Computed Effects of Sequence Changes in a Minibinder against a Histidine Phosphatase Family Protein from *Mesonia*

The target is a histidine phosphatase family protein from *Mesonia*; the sequence shown may be one domain of it.

Target sequence: MKYSFILLLTLFFACKEQKPSSTKEANIASAEAKESATQTIYYFIRHAEKDRSTDSKDPSLTEKGQQRAENWAKVLKDKNIDLVYSSDFKRTIQTATPTANLFSQEVKLYPVEKLNDINFQKETQGKTVLVVGHSDTTPKFVNLILGETKYKDINDNNNSNLYKVVVSKNGKKKSKLTRHPL

Starting binder, the first parent sequence: MTEEEYNEIKEALKEIRYPTSEKEKKEILEARKEAYKGVSEKRLKEILKIREEKLKNEGDKLSPEDREFREFSIELLKEYIEAVEYYKNLVK

Predicted complex (target, then binder):
């Protein structure tokens, strides 16, 4: 009886020492939440349907392309986009604009000549970012972030791919490709 | 881009030879009106430098039409930066 009460009190002190273990678990959970809050999330898309009726190197979107650009804003509406990036082309800027407007963001530029440059990395770190590019540069940009050749060039008739890339604070990287038909 | 900057750049683009209509030049500038506003002058100068360097080093691999557009895009960005600096100095 005396030993059982002392053992119970020792078990309650061990439960209080488990409070250091519970505090340790709470610290681990807090550290995991802090690490998760500092991860970088990229959403990559190719520009929507471009006008092919001329030889212009900087064509506008078609009417269908504009409808798709607006649909991307709907697809992304619950993703908490912090930043919107485009290459310096009319069709990519036009594709980015409905999403930028939805999130009260200005369209920012990245140089196609130097993908994933240091300035881009510093500005986007810890944020959720839409990045609009081209059939070749978009998968190349994703592959550069991943550090591997995971994705090939997008087929010329495909404007539906969404590449989600997650960069954890510890440098671990993952990606997922989904398709969002109009 | 302010209306004053836009009008200055639009007039400057009339003097830049690029095989496209004046309507298309205006559309190119209009599409960039908000995008260039979202980018700091320092970052635009850095992008300009990157673009110029890439053209110098790899321009021979471009088609004539791609090279010509790249040269136009360099001139457009130069004119924008010059206009921003000019009007910034007028407010001093």
């Amino acid at each position: 009886m005396k030993y059982s009460f002392i053992l119970l009190l020792t078990l309650f002190f061990a439960c209080k020492e488990q409070k250091p273990s519970s505090t340790k678990e709470a610290n681990i959970a807090s550290a995991e939440a802090k690490e998760s809050a500092t991860q970088t999330i990229y959403y990559f898309i190719r520009h929507a349907e471009k006008d092919r009726s001329t030889d212009s190197k900087d064509p506008s979107l078609t009417e269908k392309g504009q409808q798709r650009a607006e649909n991307w804003a709907k697809v992304l509406k619950d993703k908490n986009i912090d930043l919107v990036y485009s290459s310096d082309f009319k069709r990519t800027i036009q594709t980015a604009t409905p999403t930028a407007n939805l999130f009260s963001q200005e369209v920012k530029l990245y140089p196609v000549e130097k993908l994933n440059d240091i300035n881009f990395q510093k500005e986007t770190q810890g944020k959720t970012v839409l990045v609009v590019g081209h059939s070749d540069t978009t998968p190349k940009f994703v592959n550069l972030i991943l550090g591997e050749t995971k994705y090939k060039d997008i087929n010329d008739n495909n404007n539906s791919n969404l590449y989600k890339v997650v960069v954890s604070k510890n440098g671990k990287k993952k990606s997922k490709l989904t398709r969002h038909p109009l | 881009m302010t209306e004053e900057e836009y009008n200055e750049i639009k007039e400057a683009l009339k003097e830049i030879r690029y095989p496209t209509s004046e309507k298309e030049k205006k559309e190119i500038l209009e599409a960039r009106k908000e995008a260039y506003k979202g980018v700091s002058e320092k970052r635009l100068k850095e992008i300009l430098k990157i673009r110029e360097e890439k053209l110098k080093n790899e321009g021979d691999k471009l088609s004539p039409e791609d090279r010509e557009f790249r040269e136009f895009s360099i001139e457009l960005l130069k004119e924008y930066i010059e206009a921003v600096e000019y009007y910034k100095n007028l407010v001093k």

Every structure and every binding outcome described here is computed; none is measured.

Variant 1. Two changes are made together: leucine in place of Gly38 and leucine in place of Arg70. In the parent sequence, Gly38, at the end of the binder's helix 1, makes a backbone hydrogen bond to the target's Lys108. Arg70, in helix 3, forms a salt bridge with the target's Glu113. The double variant's predicted binding to the target falls far short of the parent's, which is retained. The model gives no dependable pose, so new contacts cannot be read. Leucine cannot replace the charge of Arg70, a likely part of the loss, but the two changes are not separated here.

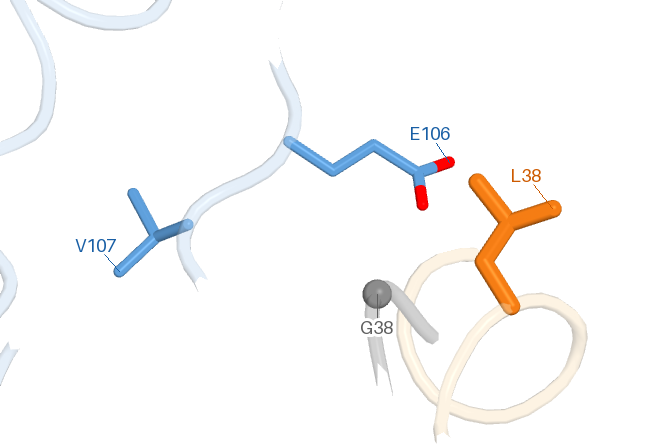
Leucine in place of Gly38 (orange; old residue gray), laid onto the parent pose near target residues Glu106 and Val107 (blue). In every panel, a dashed line is a polar contact in that particular model; the text counts only contacts that most of the models share.

Variant 2. The change is leucine in place of Lys37, a helix 1 residue whose side chain only grazes the target's Glu106 in the parent sequence. With leucine introduced, the predicted affinity of the binder for the target falls steeply, and Lys37 is kept. The binder's placement is too uncertain to show what leucine would touch. One plausible reason is the loss of a positive charge near an acidic target residue, though so light a contact hardly accounts for so large an effect.

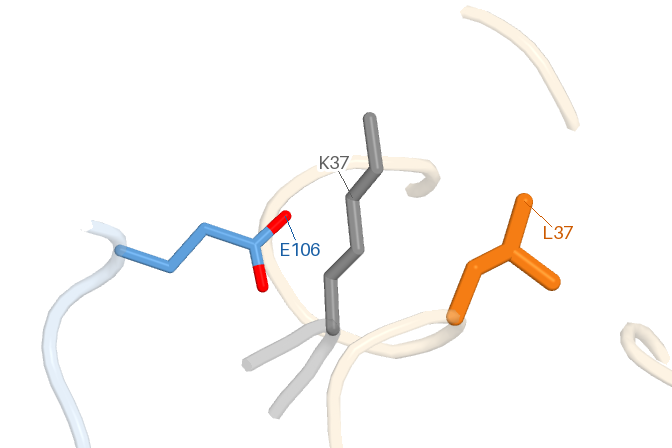
Leucine in place of Lys37, laid onto the parent pose, with the target's Glu106.

Variant 3. Aspartate is introduced in place of Ala31, a small helix 1 residue that lies against the target's Lys90. Predicted binding of this binder to the target, given aspartate at position 31, drops sharply, and alanine stays. No trustworthy pose emerges. The result is not explained by the contacts: an acid beside a lysine might be expected to help. Aspartate is, however, larger and far more polar than alanine, and may be poorly tolerated where the binder sits close to the target.

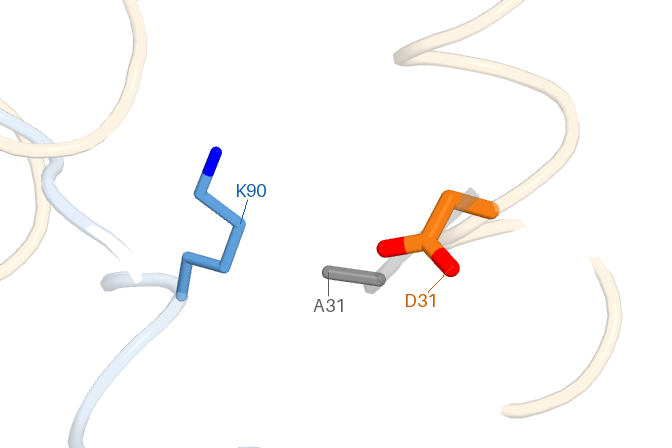
Aspartate in place of Ala31, laid onto the parent pose, with the target's Lys90.

Variant 4. This variant combines aspartate in place of Glu34 with leucine in place of Arg43. Glu34, in helix 1, has no lasting contact with the target in the parent sequence. Arg43, in helix 2, forms a salt bridge with the target's Asp117 and rests against its Asn119. The predicted affinity class for the pair is severely compromised, and neither change is carried forward. The interface is not resolved well enough to list contacts. Leucine cannot form the salt bridge to Asp117, which may contribute, but the pair leaves the share of each change unknown.

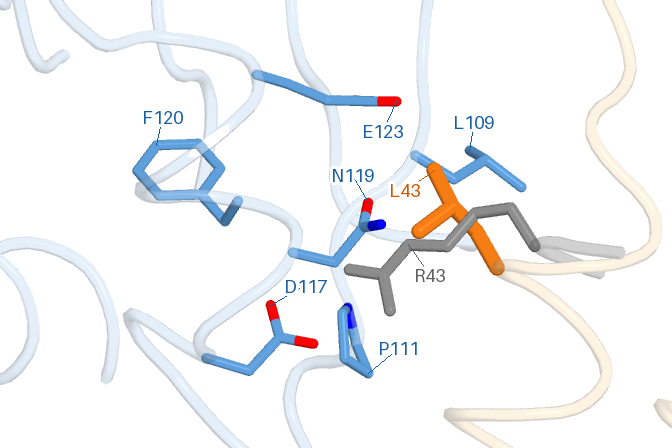
Leucine in place of Arg43, laid onto the parent pose, with target residues Leu109, Pro111, Asp117, Asn119, Phe120 and Glu123.

Variant 5. Tryptophan in place of Gly38 is paired with leucine in place of Glu46. Gly38 again supplies its backbone hydrogen bond to the target's Lys108, while Glu46, in helix 2, has only slight contact with the target's Asn119. As a variant of the parent sequence, this double change is predicted to be a much weaker binder of the target, and it is set aside. The model does not settle on a reliable arrangement. Tryptophan is far bulkier than glycine and may crowd the contact with the target, but the effect of leucine at position 46 cannot be separated from it.

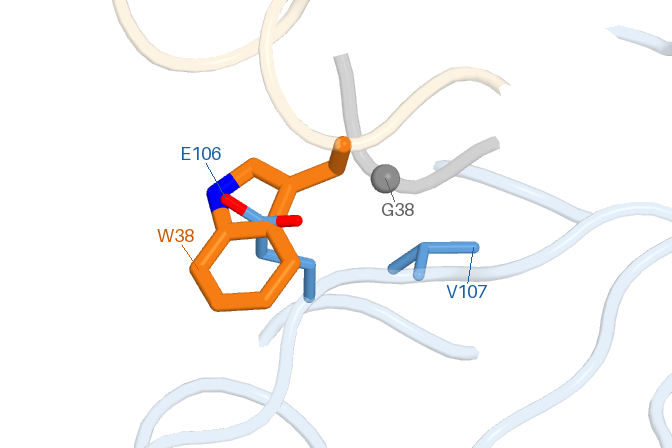
Tryptophan in place of Gly38, laid onto the parent pose, with target residues Glu106 and Val107.

Variant 6. The change is lysine in place of Glu34, reversing the charge at a helix 1 position that makes no steady contact with the target in the parent sequence. Lysine here, when compared with the parent, produces much looser predicted binding, and Glu34 remains. With no confident placement of the binder, lysine's surroundings are unknown. The parent's contacts offer no explanation, since the residue being replaced holds nothing on the target.

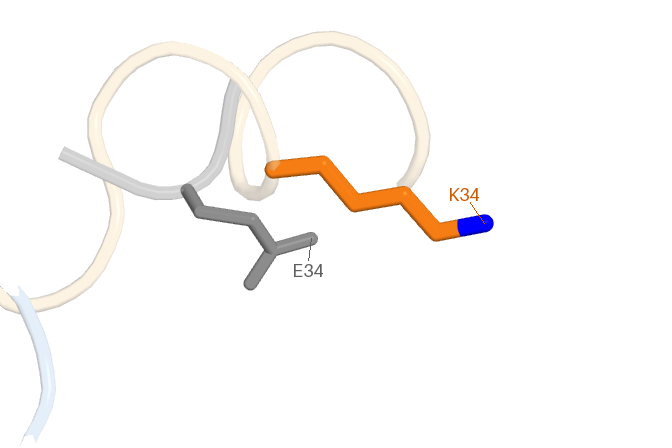
Lysine in place of Glu34, laid onto the parent pose; no target residue lies close enough to be drawn.

Variant 7. Glutamine in place of Val39 is combined with glutamate in place of Phe69. Val39, in the loop after helix 1, packs against the target's Lys108 and Leu109. Phe69, in helix 3, packs against the target's Lys57, Asp58 and Phe89. The double variant's predicted binding to the target outperforms that of the parent, and both changes are carried forward. Gln39 keeps the packing and adds hydrogen bonds to the Leu109 backbone and to the target's Glu123. Glu69 keeps only the contact with Phe89. The binder's Ala35 gains a backbone hydrogen bond with Leu109, while its Arg32 loses a salt bridge with the target's Asp88. The new polar contacts of Gln39 are a likely contributor, but this pair alone does not isolate them.

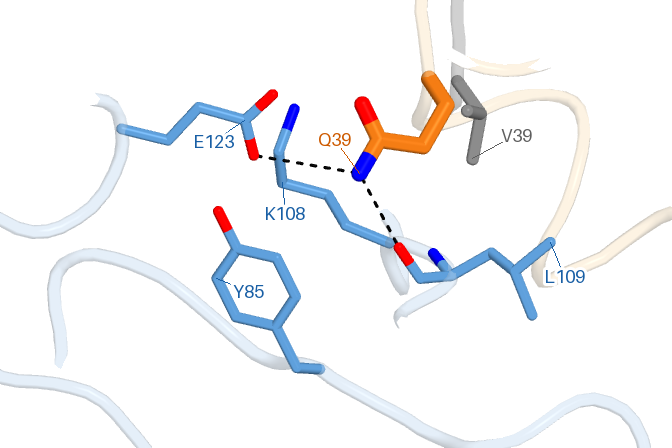
Glutamine in place of Val39, with target residues Tyr85, Lys108, Leu109 and Glu123.

Variant 8. Aspartate replaces Glu46, which in the new parent sequence reaches from helix 2 to hydrogen-bond with the target's Asn119. With aspartate introduced, the predicted affinity of the binder for the target falls heavily, and glutamate is kept. Asp46 has no steady contact with the target. The binder's backbone hydrogen bonds from Ala35 to Leu109 and from Gly38 to Lys108 also disappear, as does Gln39's bond to the Leu109 backbone, although Arg32 regains its salt bridge with Asp88. Aspartate carries the same charge on a shorter side chain, so it probably falls short of Asn119.

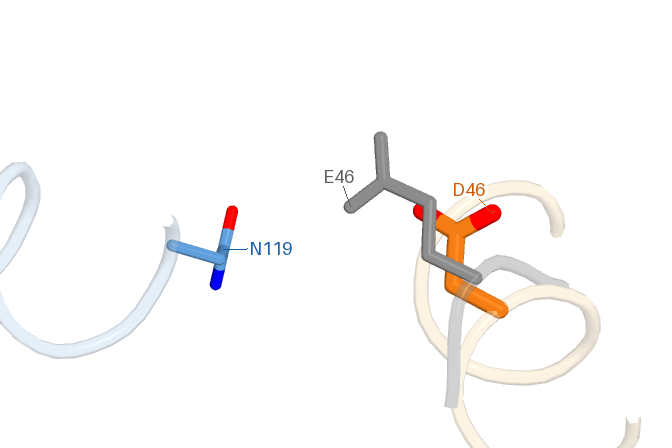
Aspartate in place of Glu46, with the target's Asn119.

Variant 9. Valine is placed at position 39 in place of Gln39, with Glu69 left as it is. Gln39 packs on the target's Lys108 and Leu109 and hydrogen-bonds to the Leu109 backbone and to Glu123. Predicted binding of this binder to the target, given valine, drops by a wide margin, and glutamine stays. No dependable pose is available. Valine's side chain cannot hydrogen-bond, which likely matters here. The comparison isolates position 39: with Glu69 present, glutamine is strongly preferred to valine.

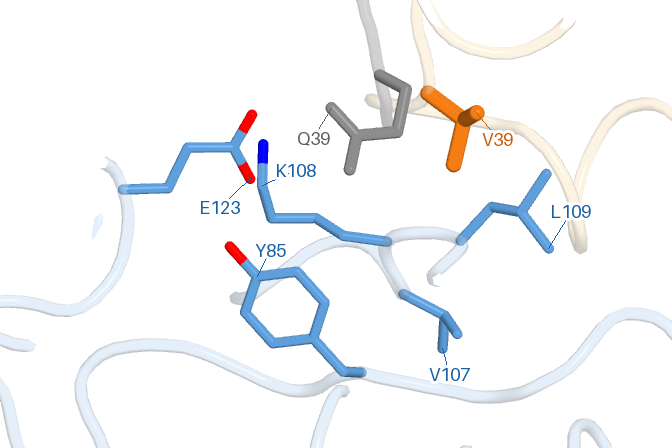
Valine in place of Gln39, laid onto the parent pose, with target residues Tyr85, Val107, Lys108, Leu109 and Glu123.

Variant 10. Lysine in place of Ala31 is joined by glutamate in place of Arg70. Ala31 packs on the target's Lys90, and Arg70 lies against the target's Glu113. The predicted affinity class for this pair is badly compromised, and the parent sequence stands. The binder's position remains unresolved. Each change sets a side chain beside a target residue of the same charge, so repulsion is a reasonable inference, with no way to apportion it between the two.

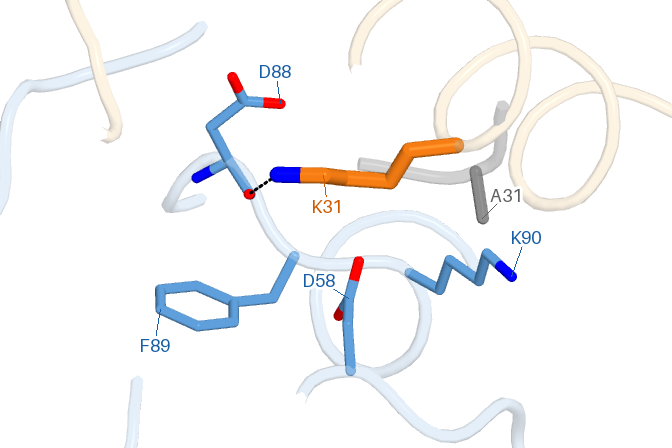
Lysine in place of Ala31, with target residues Asp58, Phe89, Lys90 and Asp88.

Variant 11. The change is serine in place of Tyr18, a helix 1 residue whose ring packs on the target's Lys57. As a variant of the parent sequence, serine at position 18 is predicted to be a far weaker binder of the target, so tyrosine is retained. Ser18 makes no steady contact. Elsewhere, the binder loses the Ala35 and Gln39 hydrogen bonds to Leu109 and the salt bridge from Arg43 to Glu123, while Arg32 regains its salt bridge with Asp88. Serine is probably too small to replace the tyrosine ring against Lys57.

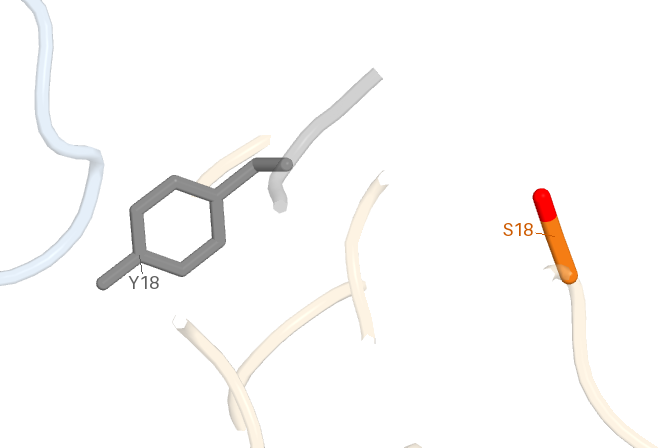
Serine in place of Tyr18, with the old binder laid onto the new pose; no target residue lies close enough to be drawn.

Variant 12. Leucine replaces Arg70 as a single change. The arginine, in helix 3, packs against the target's Glu113. Leucine here, when compared with the parent, produces much looser predicted binding, and Arg70 is kept. Leu70 still packs on Glu113, but the hydrogen bonds from the binder's Ala35 and Gln39 to Leu109 are lost, together with the Arg43 salt bridge to Glu123. Leucine offers no positive charge to the acidic Glu113, which is the likeliest local reason.

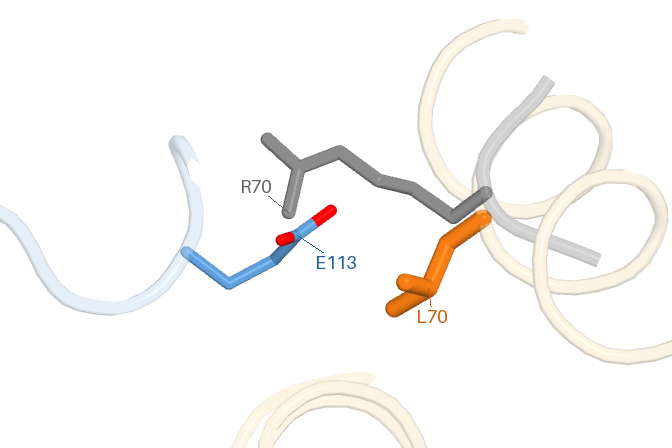
Leucine in place of Arg70, with the target's Glu113.

Variant 13. Valine is introduced in place of Ile50, a helix 2 residue that packs against the target's Pro111, Glu113 and Lys114. The valine variant's predicted binding to the target greatly underperforms the parent's, and isoleucine remains. The model returns no pose firm enough to compare contacts. Valine is slightly smaller and may fill this patch less well, but the contacts do not explain why so modest a change costs so much.

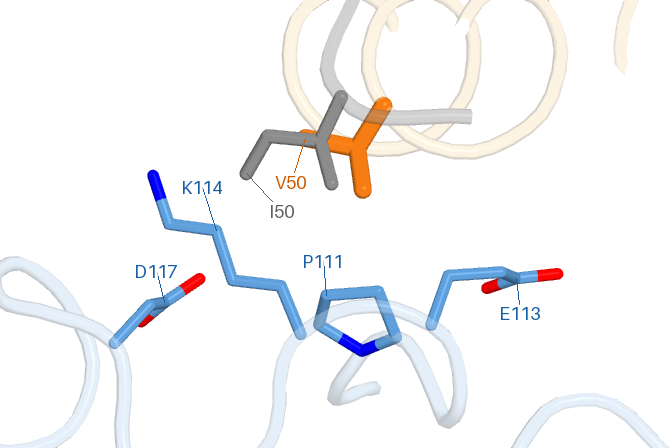
Valine in place of Ile50, with target residues Pro111, Glu113, Lys114 and Asp117.

Variant 14. Valine is introduced in place of Glu34, which in this parent sequence lightly touches the target's Ile93 and Val107 from helix 1. With valine introduced, the predicted affinity of the binder for the target rises, and the change is carried forward. Val34 now packs on both Ile93 and Val107. The binder's Glu24 gains hydrogen bonds to Ser56 and to the Lys57 backbone, and Arg32 regains its salt bridge with Asp88; Tyr18 loses its packing on Lys57. An uncharged, nonpolar side chain probably suits these two nonpolar target residues better than glutamate does.

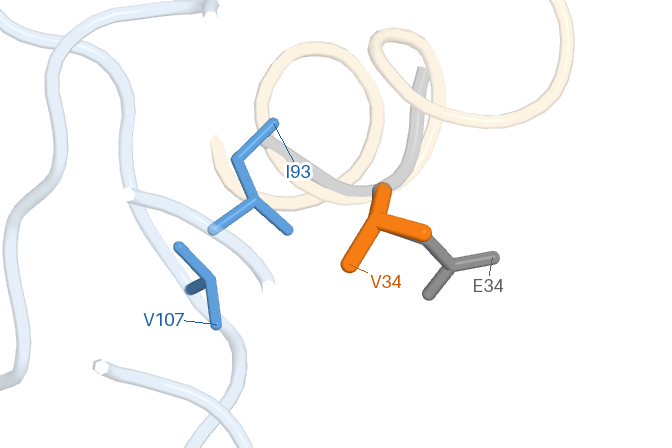
Valine in place of Glu34, with target residues Ile93 and Val107.

Variant 15. Isoleucine in place of Lys37 is paired with lysine in place of Glu69. Lys37 grazes the target's Glu106, and Glu69 packs on the target's Phe89. Predicted binding of this binder to the target, given both changes, drops severely, and neither is kept. No reliable pose results. Lys69 would bring positive charge near the target's Lys57, and isoleucine removes one near Glu106; either could be unfavorable, but the pair does not tell them apart.

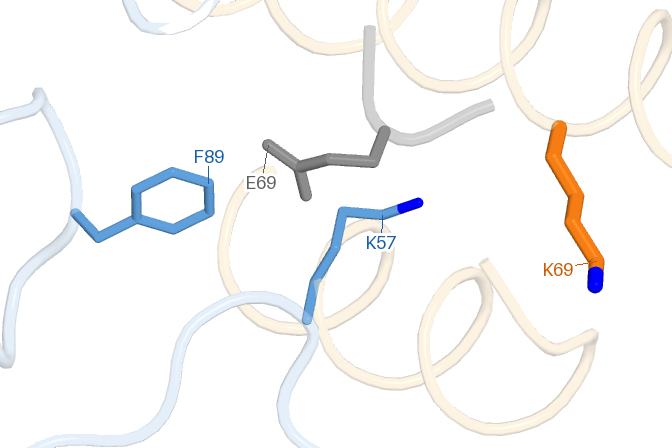
Lysine in place of Glu69, laid onto the parent pose, with target residues Lys57 and Phe89.

Variant 16. Valine in place of Gln39 is tried again, now with Val34 in the parent sequence. Gln39 packs on the target's Lys108 and Leu109 and hydrogen-bonds to the Leu109 backbone. The predicted affinity class for this change is strongly compromised, and glutamine stays. The binder again lacks a dependable placement. The likely reason is unchanged: valine's side chain cannot supply the hydrogen bond.

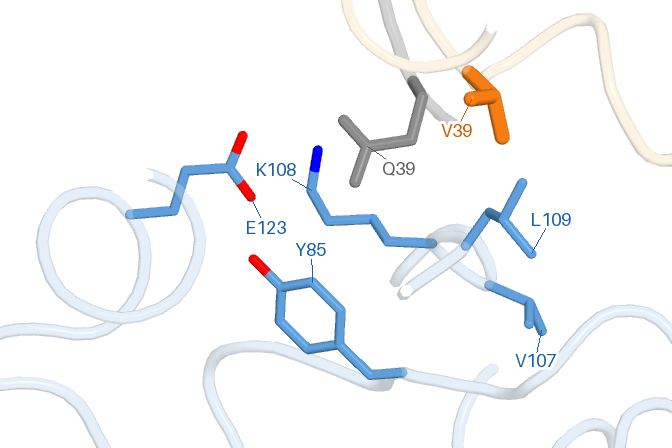
Valine in place of Gln39, laid onto the parent pose, with target residues Tyr85, Val107, Lys108, Leu109 and Glu123.

Variant 17. Tyrosine in place of Gln39 accompanies methionine in place of Arg51. Gln39 has the contacts just described, and Arg51, in helix 2, forms salt bridges with the target's Asp88 and Glu113. As a variant of the parent sequence, this pair is predicted to be a much weaker binder of the target, and both original residues are retained. Contacts cannot be assigned with confidence. Methionine is uncharged and cannot form either salt bridge, a probable cost, while the effect of tyrosine's larger ring remains unseparated.

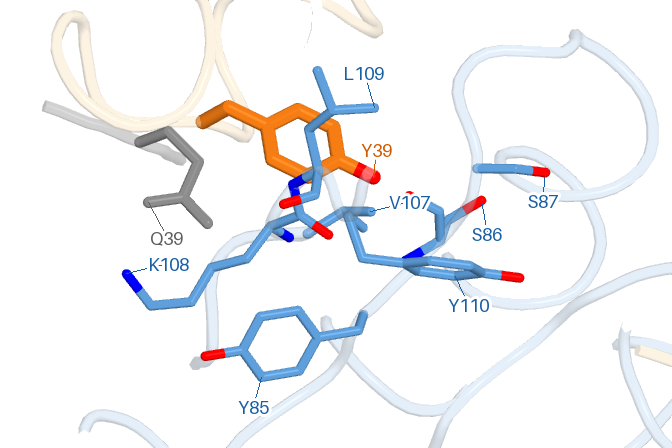
Tyrosine in place of Gln39, laid onto the parent pose, with target residues Tyr85, Ser86, Ser87, Val107, Lys108, Leu109 and Tyr110.

Variant 18. Serine in place of Leu44 is combined with alanine in place of Arg70. Leu44, in helix 2, makes marginal contact with the target's Leu109, and Arg70 forms a salt bridge with the target's Glu113. The two changes together, when compared with the parent, produce far looser predicted binding, and the parent sequence is unchanged. No settled pose is obtained. Alanine removes the charge that pairs with Glu113, a likely contributor, but the part played by serine is unknown.

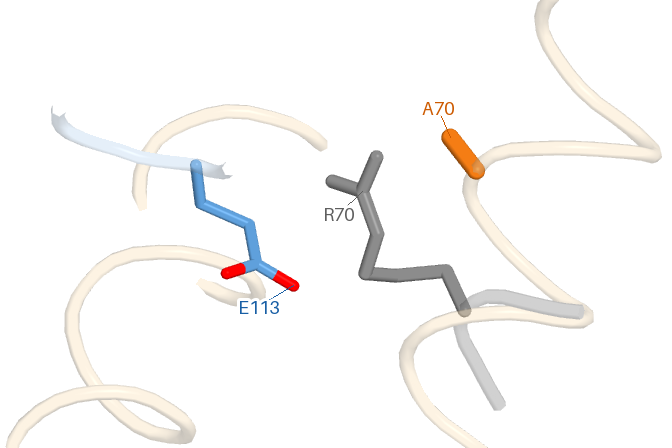
Alanine in place of Arg70, laid onto the parent pose, with the target's Glu113.

The best design overall is therefore the parent sequence reached with variant 14. It carries Val34, Gln39 and Glu69, and is predicted to bind far better than the starting binder.

Final binder: MTEEEYNEIKEALKEIRYPTSEKEKKEILEARKVAYKGQSEKRLKEILKIREEKLKNEGDKLSPEDREEREFSIELLKEYIEAVEYYKNLVK

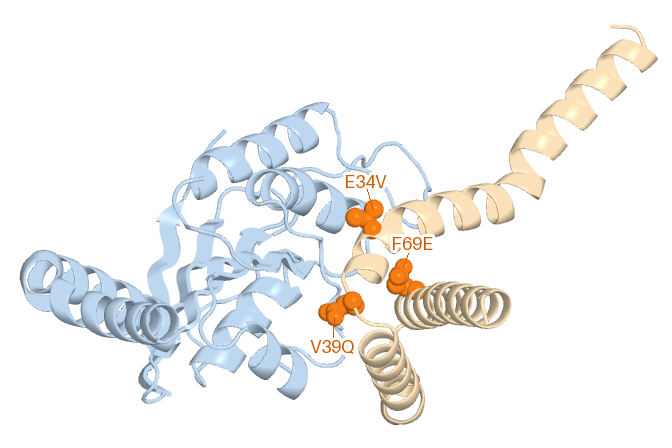
The whole final complex, with the target in pale blue, the binder in pale orange, and the side chains that differ from the start as orange spheres.

Taken together, the predictions favor a binder that matches positive side chains to the target's acidic residues. Arg32 pairs with Asp58 and Asp88, Arg43 with Asp117 and Glu123, Arg51 with Asp88 and Glu113, and Arg70 with Glu113. Leucine at position 70 is costly even as a single change; the losses at positions 43 and 51 are seen only within pairs, and Arg32 is never varied.

Between these charges, the predictions favor nonpolar contacts of the right size. Position 34 faces Ile93 and Val107 and does best with valine; glutamate is less favorable and lysine much worse. Ile50 suits Pro111, Glu113 and Lys114, and even valine is a poor substitute. Ala31, beside Lys90, is best left small and uncharged: aspartate alone is harmful, and lysine fails in a pair. Gly38 is best retained for its backbone bond to Lys108, though larger residues there are tested only alongside other changes.

Polar reach matters as well. Gln39 is favored for packing on Lys108 and Leu109 while bonding to the Leu109 backbone, and valine fails there twice. Glu46 is favored over the shorter aspartate for reaching Asn119. Glu69 is part of a favorable pair, but its own contribution is unproven. Tyr18 and Lys37 are also worth keeping, although their contacts in the models are too slight or changeable to explain fully why.